# Designing a minibinder against a bacterial DUF4440 domain-containing protein

Target sequence: MPASRRSVLAAAGAALTSFDVAATGTNETIAELIKLSEESNATLLRGDIEKYRALISFTDDFTIMAPFGGKPTHRAELTDERMSAMGRFFRNGTLKQEVIAAYGSSDMVVLALIERAHVEVGGLPPQPWALRVTLVYRREGSGWRLAHRHADPLVGSITLEQAAALANPI

Starting binder: GMTFEEAFEKMMKENKKTFKKFIKENAPSGGDKELLQEMSDGVLKMTEINRPELRKKWDEEQKKKQ

This is the structural model for those sequences.
Amino acid sequence: MPASRRSVLAAAGAALTSFDVAATGTNETIAELIKLSEESNATLLRGDIEKYRALISFTDDFTIMAPFGGKPTHRAELTDERMSAMGRFFRNGTLKQEVIAAYGSSDMVVLALIERAHVEVGGLPPQPWALRVTLVYRREGSGWRLAHRHADPLVGSITLEQAAALANPI
Amino acid sequence: GMTFEEAFEKMMKENKKTFKKFIKENAPSGGDKELLQEMSDGVLKMTEINRPELRKKWDEEQKKKQ
């Protein structure tokens, strides 16, 4: 090989390696956040709130839209007392997460998931607890924080009449 | 025998009682009582939304007993 062609291949290889590393870095970040999301939610469903709090980090503008409807919950409302109450509501749960889609950039990752759990809720015997979930993670500095969680129950398709009844404003 | 409707309403009444007891026991010292109430009400709503699937499973079990 001529020296100039080797230099071009090395530069192209370096650029491709840098480009490949960046693409691998984004995919690696997505894989890490998928694993973190499953691990952290599993701890919550087990009722291990201390471990959940150790694994999860929220943005200052974090919001939850709960699977029951109702008003969104904002970060300021997630006091230590409220987190502790949440940890008592779920017990002995197991979780299997199914990734439907993952979308990533340098500073945002969105996960579309199905969470299939079996858990005691509010003192009831263990029951299926399956949700459709969207998680939004945002990079803040060198770390990633959860910015948004939206969930709804994993149900079959509903009719337009059912959808209209549920969507009827108060 | 008990109909599905009777069994479902009995279950819903028992779950409501269980949630009231749970909230009383788990929010006495500063837990967020409103959160536990919201989550409990949410479980009842989700169970109601799932009523058709529960009826389907009930009917299948009754056919197996014939």

Every structure here is a prediction, and every binding outcome is inferred from those structures, not measured.

## Isoleucine in place of Leu36, tyrosine in place of Val43

How do these mutations in the binder's second helix fare?

Result: The variant is predicted to bind far more weakly than the start. Ile36 keeps leucine's contacts with target Ala85 and Phe89. Tyr43 gains target Leu124 and a hydrogen bond to Gln127 but loses Phe89, and binder Glu38 loses its salt bridge to target Arg82. Tyrosine may be too bulky here.

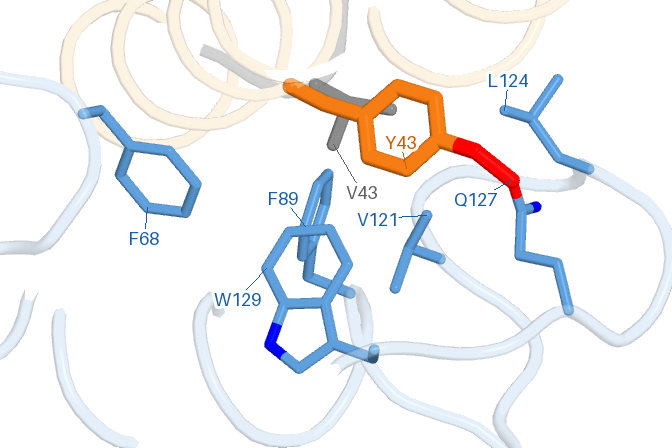
Tyrosine in place of Val43 near Phe89, Gln127 and Trp129, with the old side chain gray, the new orange and target residues blue. Each close-up shows one of several predicted models, with close polar atoms joined by dashes; the description keeps to bonds found in a majority of the models.

## Tyrosine in place of Gly31, valine in place of Leu36

What happens when the binder's loop gains a ring and its second helix loses a carbon?

Result: This variant underperforms the start in silico. Tyr31 reaches target Ala85 and Arg88, but the shorter Val36 only grazes Ala85 and Phe89. That lost hydrophobic packing may outweigh the gain.

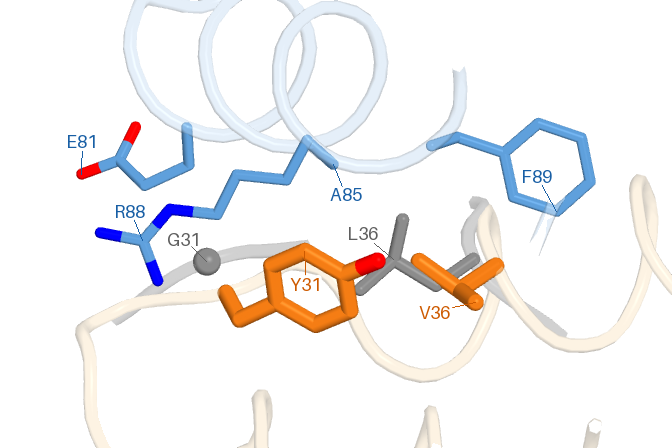
Tyrosine in place of Gly31 and valine in place of Leu36, near target Ala85, Arg88 and Phe89.

## Alanine in place of both Phe19 and Phe22

Can the binder's first helix spare these rings?

Result: Binding is far less likely, by the model, which finds no reliable placement for the binder. The rings covered target Phe89, Gly122 and Leu124, a surface that methyl groups probably cannot fill.

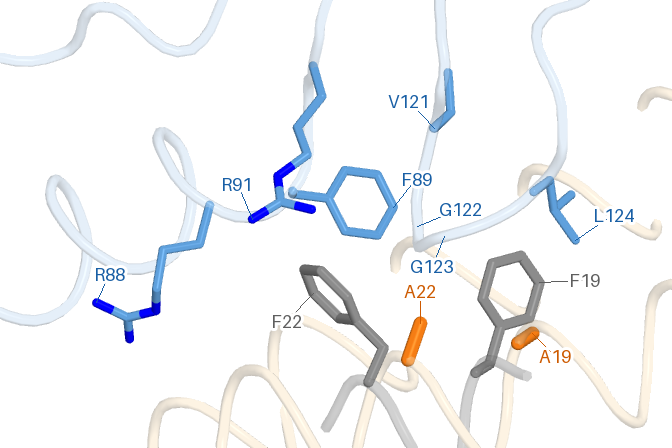
Alanine in place of Phe19 and Phe22, near target Phe89, Gly122 and Leu124.

## Tryptophan in place of Phe19, valine in place of Gly30

Do larger residues suit the binder's first helix and loop?

Result: A much weaker binder is expected, and its position is uncertain. Tryptophan might crowd target Gly122 and Leu124, or valine might restrict the loop, where Gly30 had no stable target contact.

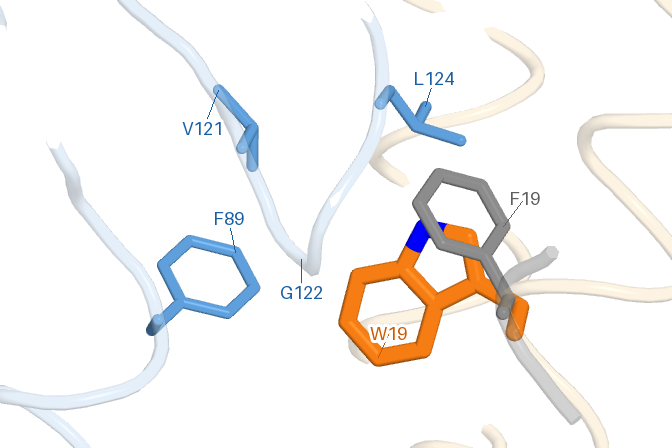
Tryptophan in place of Phe19, near target Gly122 and Leu124.

## Serine in place of Phe19, glutamate in place of Asn26

How does a more polar first helix fare?

Result: The variant is predicted to bind more weakly than the start. Glu26 keeps a backbone hydrogen bond with target Arg88 and adds salt bridges to Arg88 and Arg91. However, Ser19 hardly reaches target Gly122 and Leu124, and the Glu38 salt bridge disappears. Charge pairing seemingly cannot make up for these losses.

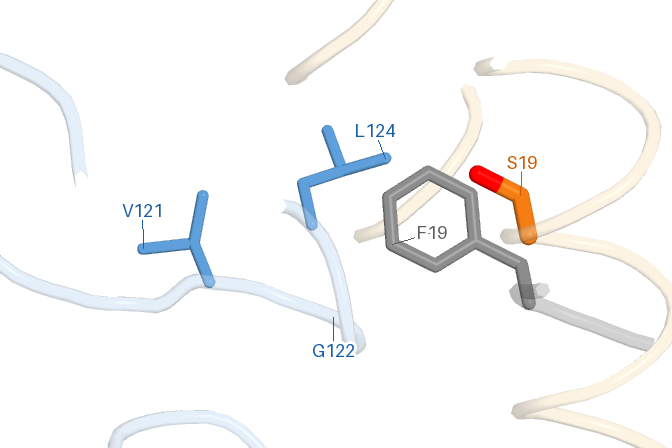
Serine in place of Phe19, near target Gly122 and Leu124.

## Valine in place of Phe19, glutamate in place of Gly42

What follows from one mutation in each binder helix?

Result: The variant underperforms the start by a wide margin in silico. Val19 retains target Leu124 but loses Gly122. Glu42 presses against target Pro67 and Phe68, possibly a poor setting for a charge, and the Glu38 salt bridge is again lost.

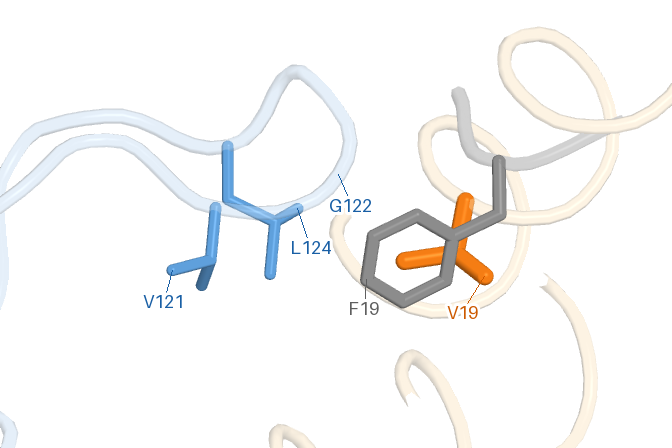
Valine in place of Phe19, near target Gly122 and Leu124.

## Glutamate in place of Pro28, aspartate in place of Glu53

Do these acidic mutations in the binder's loop and second helix matter?

Result: Tighter binding is predicted, making this the best design so far, with both mutations carried forward. Neither original residue held a stable target contact. Glu28 now forms a salt bridge with target Arg88, while Asp53 brushes Val155 and Gly156. Either could contribute.

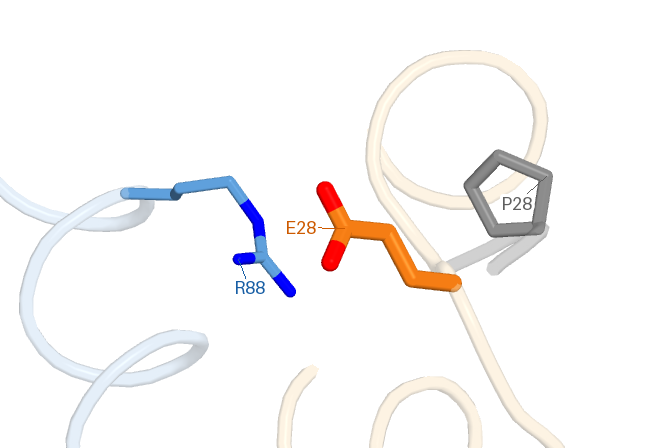
Glutamate in place of Pro28, near target Arg88.

## Phenylalanine in place of Asn15, isoleucine in place of Met39

How does the binder take a ring in its first helix and a branch in its second?

Result: By the model, it is much less likely to bind than the best design so far, and no dependable pose emerges. Asn15 lay against target Leu124, and Met39 among Phe68, Met86, Phe89 and Phe90. Isoleucine may lack methionine's flexible reach, though Phe15 could also be responsible.

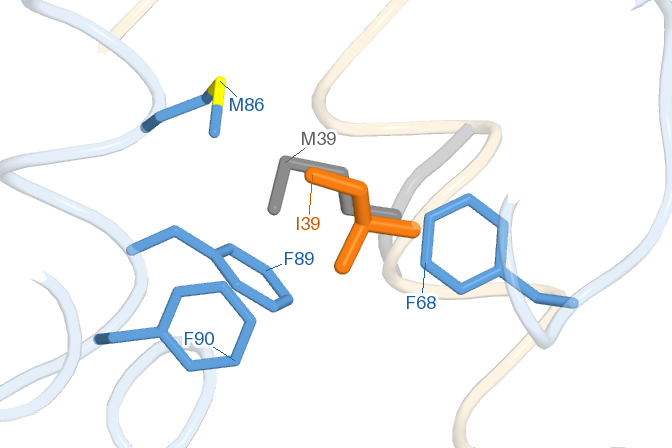
Isoleucine in place of Met39, near target Phe68, Met86, Phe89 and Phe90.

## Tryptophan in place of Phe19, leucine in place of Phe22

Can the binder's first helix redistribute its bulk?

Result: The variant is expected to be a far weaker binder, with no trustworthy pose. The phenylalanines spanned target Phe89 and Gly122 to Leu124, where shape may matter more than total hydrophobic bulk.

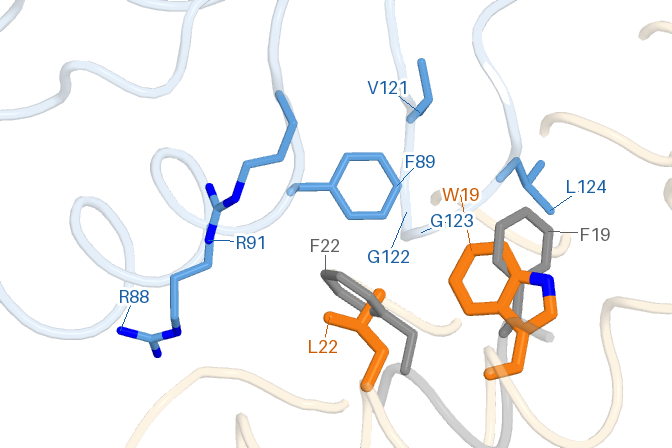
Tryptophan in place of Phe19 and leucine in place of Phe22, near target Phe89, Gly122 and Leu124.

## Leucine in place of Phe19, tyrosine in place of Phe22

What about conservative mutations at the same binder positions?

Result: Predicted binding is much weaker. Leu19 keeps target Gly122 and Leu124, while Tyr22 loses Gly123 but hydrogen-bonds to the backbone of Arg88 and Phe89. Binder Leu36 and Met46 lose target Ala85 and Pro67, respectively, so the binder may shift, but the contacts do not explain so large a drop.

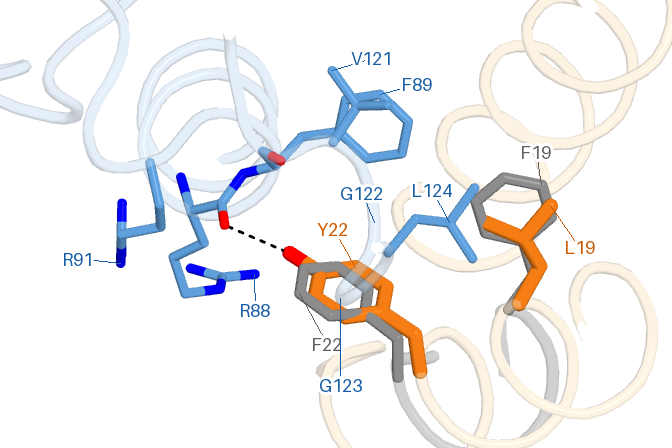
Leucine in place of Phe19 and tyrosine in place of Phe22, near target Arg88, Phe89, Gly122 and Leu124.

## Aspartate in place of Asn26, serine in place of Glu28

What if a negative charge moves from the binder's loop to its first helix?

Result: The variant performs about the same in silico and is not kept. Binder positions 28 and 32 lose their salt bridges to target Arg88, while Asp26 forms one. Arg88 apparently accepts different partners.

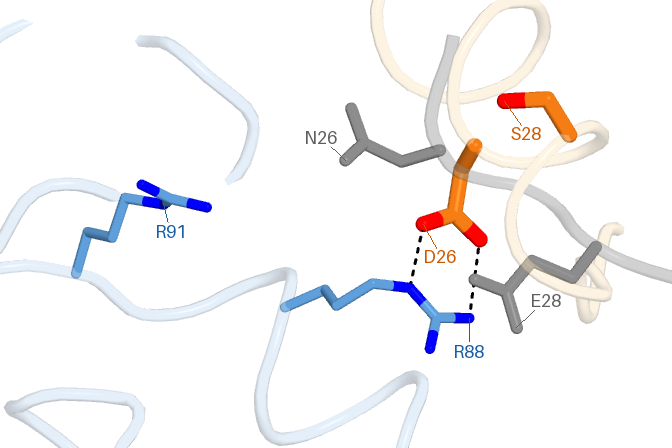
Aspartate in place of Asn26 and serine in place of Glu28, near target Arg88 and Arg91.

## Phenylalanine in place of Leu35, tyrosine in place of Glu38

How do two new rings on the binder's second helix fare?

Result: A stronger binder is expected, and both mutations join the best design so far. Leu35 touched target Arg82, whereas Phe35 also covers Ala85 and Met86. Tyr38 trades the Arg82 salt bridge for packing against target Phe68. Broader hydrophobic coverage plausibly outweighs the charge pair.

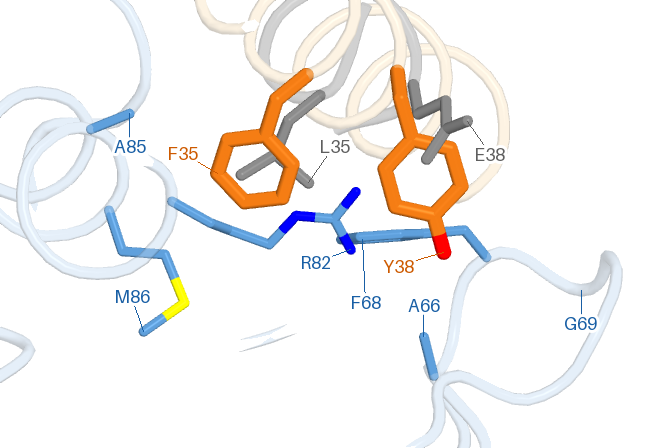
Phenylalanine in place of Leu35 and tyrosine in place of Glu38, near target Phe68, Arg82, Ala85 and Met86.

## Isoleucine in place of Phe22, alanine in place of Asp53

What do smaller side chains in both binder helices do?

Result: The model makes binding far less likely. Ile22 keeps target Gly122 but loses Phe89, and Ala53 gives up a hydrogen bond to the target's Gly156 backbone. Binder Leu36 also loses target Ala85 and Phe89, suggesting a wider disturbance.

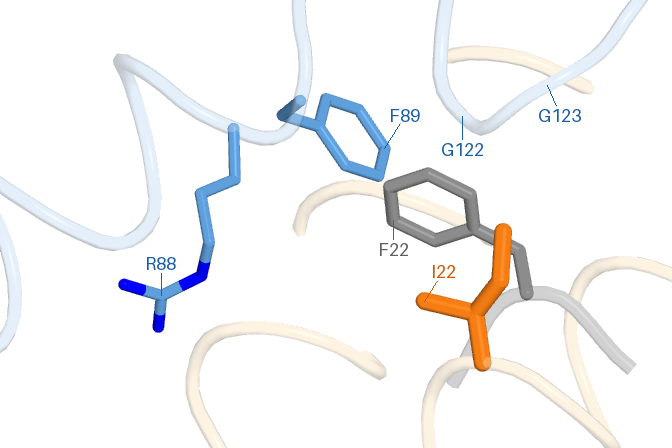
Isoleucine in place of Phe22, near target Phe89 and Gly122.

## Asparagine in place of Pro52, isoleucine in place of Leu54

Does this later stretch of the binder's second helix matter?

Result: Predicted binding is essentially unchanged, and neither mutation is kept. Pro52 only skimmed target Gln162, and neither new residue makes a lasting target contact, which probably explains the tie.

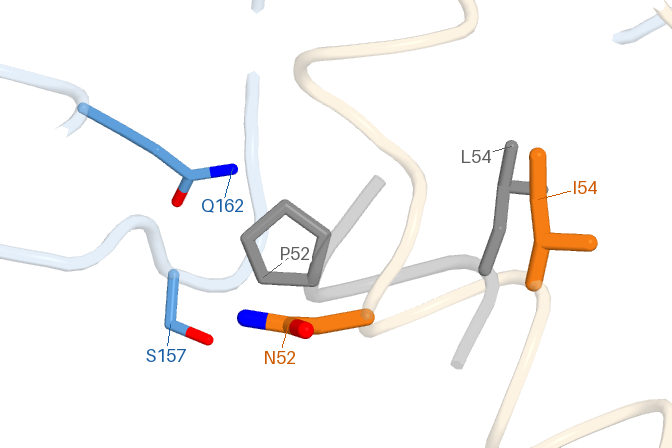
Asparagine in place of Pro52 and isoleucine in place of Leu54, with target Ser157 and Gln162.

## Valine in place of Gly31, arginine in place of Lys45

How do these mutations in the binder's loop and second helix fare?

Result: The variant outperforms the best design so far in silico, and both mutations are kept. Val31 rests on target Ala85, where glycine made no stable contact. Arg45 hydrogen-bonds to the backbone of target Phe68, which lysine scarcely touched. Binder Asp32 also gains a backbone hydrogen bond with target Glu81. These additions may together secure the interface's edges.

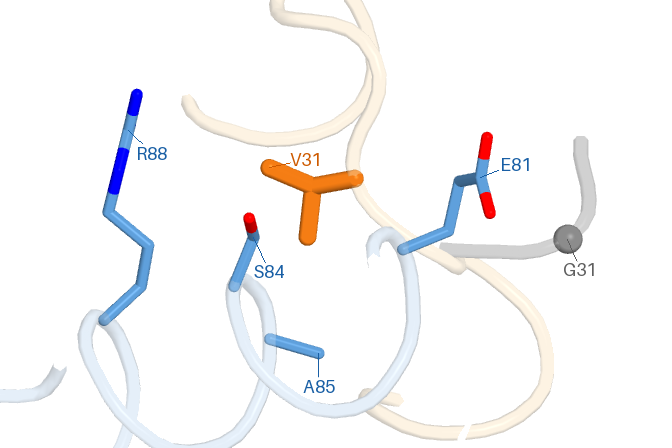
Valine in place of Gly31, near target Glu81 and Ala85, with the old binder superimposed on the new pose.

## Tryptophan in place of both Phe22 and Phe35

Is there room for a larger ring on each binder helix?

Result: The variant is predicted to bind far more weakly and is dropped. Trp35 reaches the same target residues as Phe35, while Trp22 loses Arg88 and Gly123. Binder Asp32 and Leu36 lose target Glu81 and Ala85, respectively. Despite gains further along the second helix, the extra bulk may displace the binder.

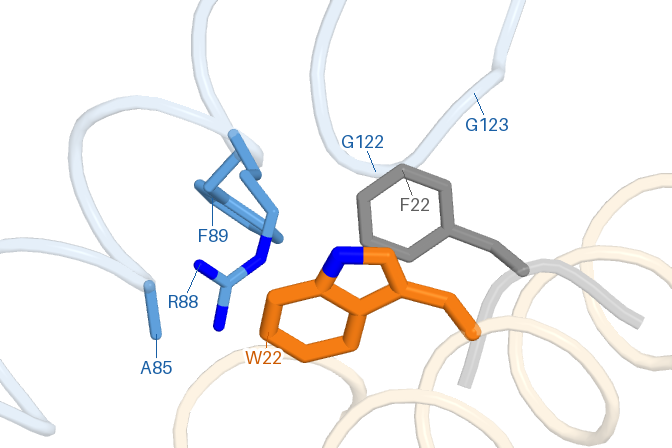
Tryptophan in place of Phe22, near target Arg88, Phe89, Gly122 and Gly123.

## What this target wants

The best design overall carries Glu28, Val31, Phe35, Tyr38, Arg45 and Asp53. It is predicted to bind far more tightly than the start, with a confidently modelled interface.

Final binder: GMTFEEAFEKMMKENKKTFKKFIKENAESGVDKEFLQYMSDGVLRMTEINRPDLRKKWDEEQKKKQ

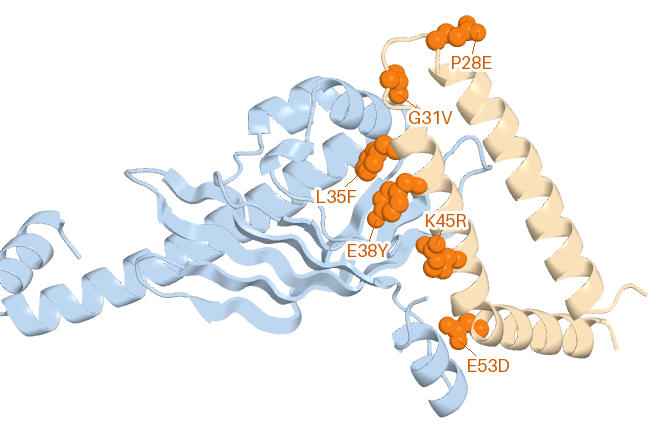
The final complex, with the target pale blue, the binder pale orange and side chains that differ from the start as orange spheres.

Mutations came in pairs, so individual contributions remain inferences. The predictions favor a hydrophobic center: binder Phe19 and Phe22 over the target's Gly122 to Leu124 loop, Leu36 and flexible Met39 against Ala85 and Phe89, compact Val43 against Val121 and Trp129, and Met46 against Pro67 and Phe68. They also favor rings at binder positions 35 and 38, facing target Met86 and Phe68, and valine at 31 against Ala85.

At the rim, they favor an acidic partner for the target's arginines, with binder Arg45 and Asp53 hydrogen-bonding to the target backbone at Phe68 and Gly156.

Avoid replacing binder Phe19 or Phe22, since every variant that does so underperforms in silico. The predictions also caution against branching at Met39, enlarging Val43, shortening Leu36 or putting a charge at Gly42.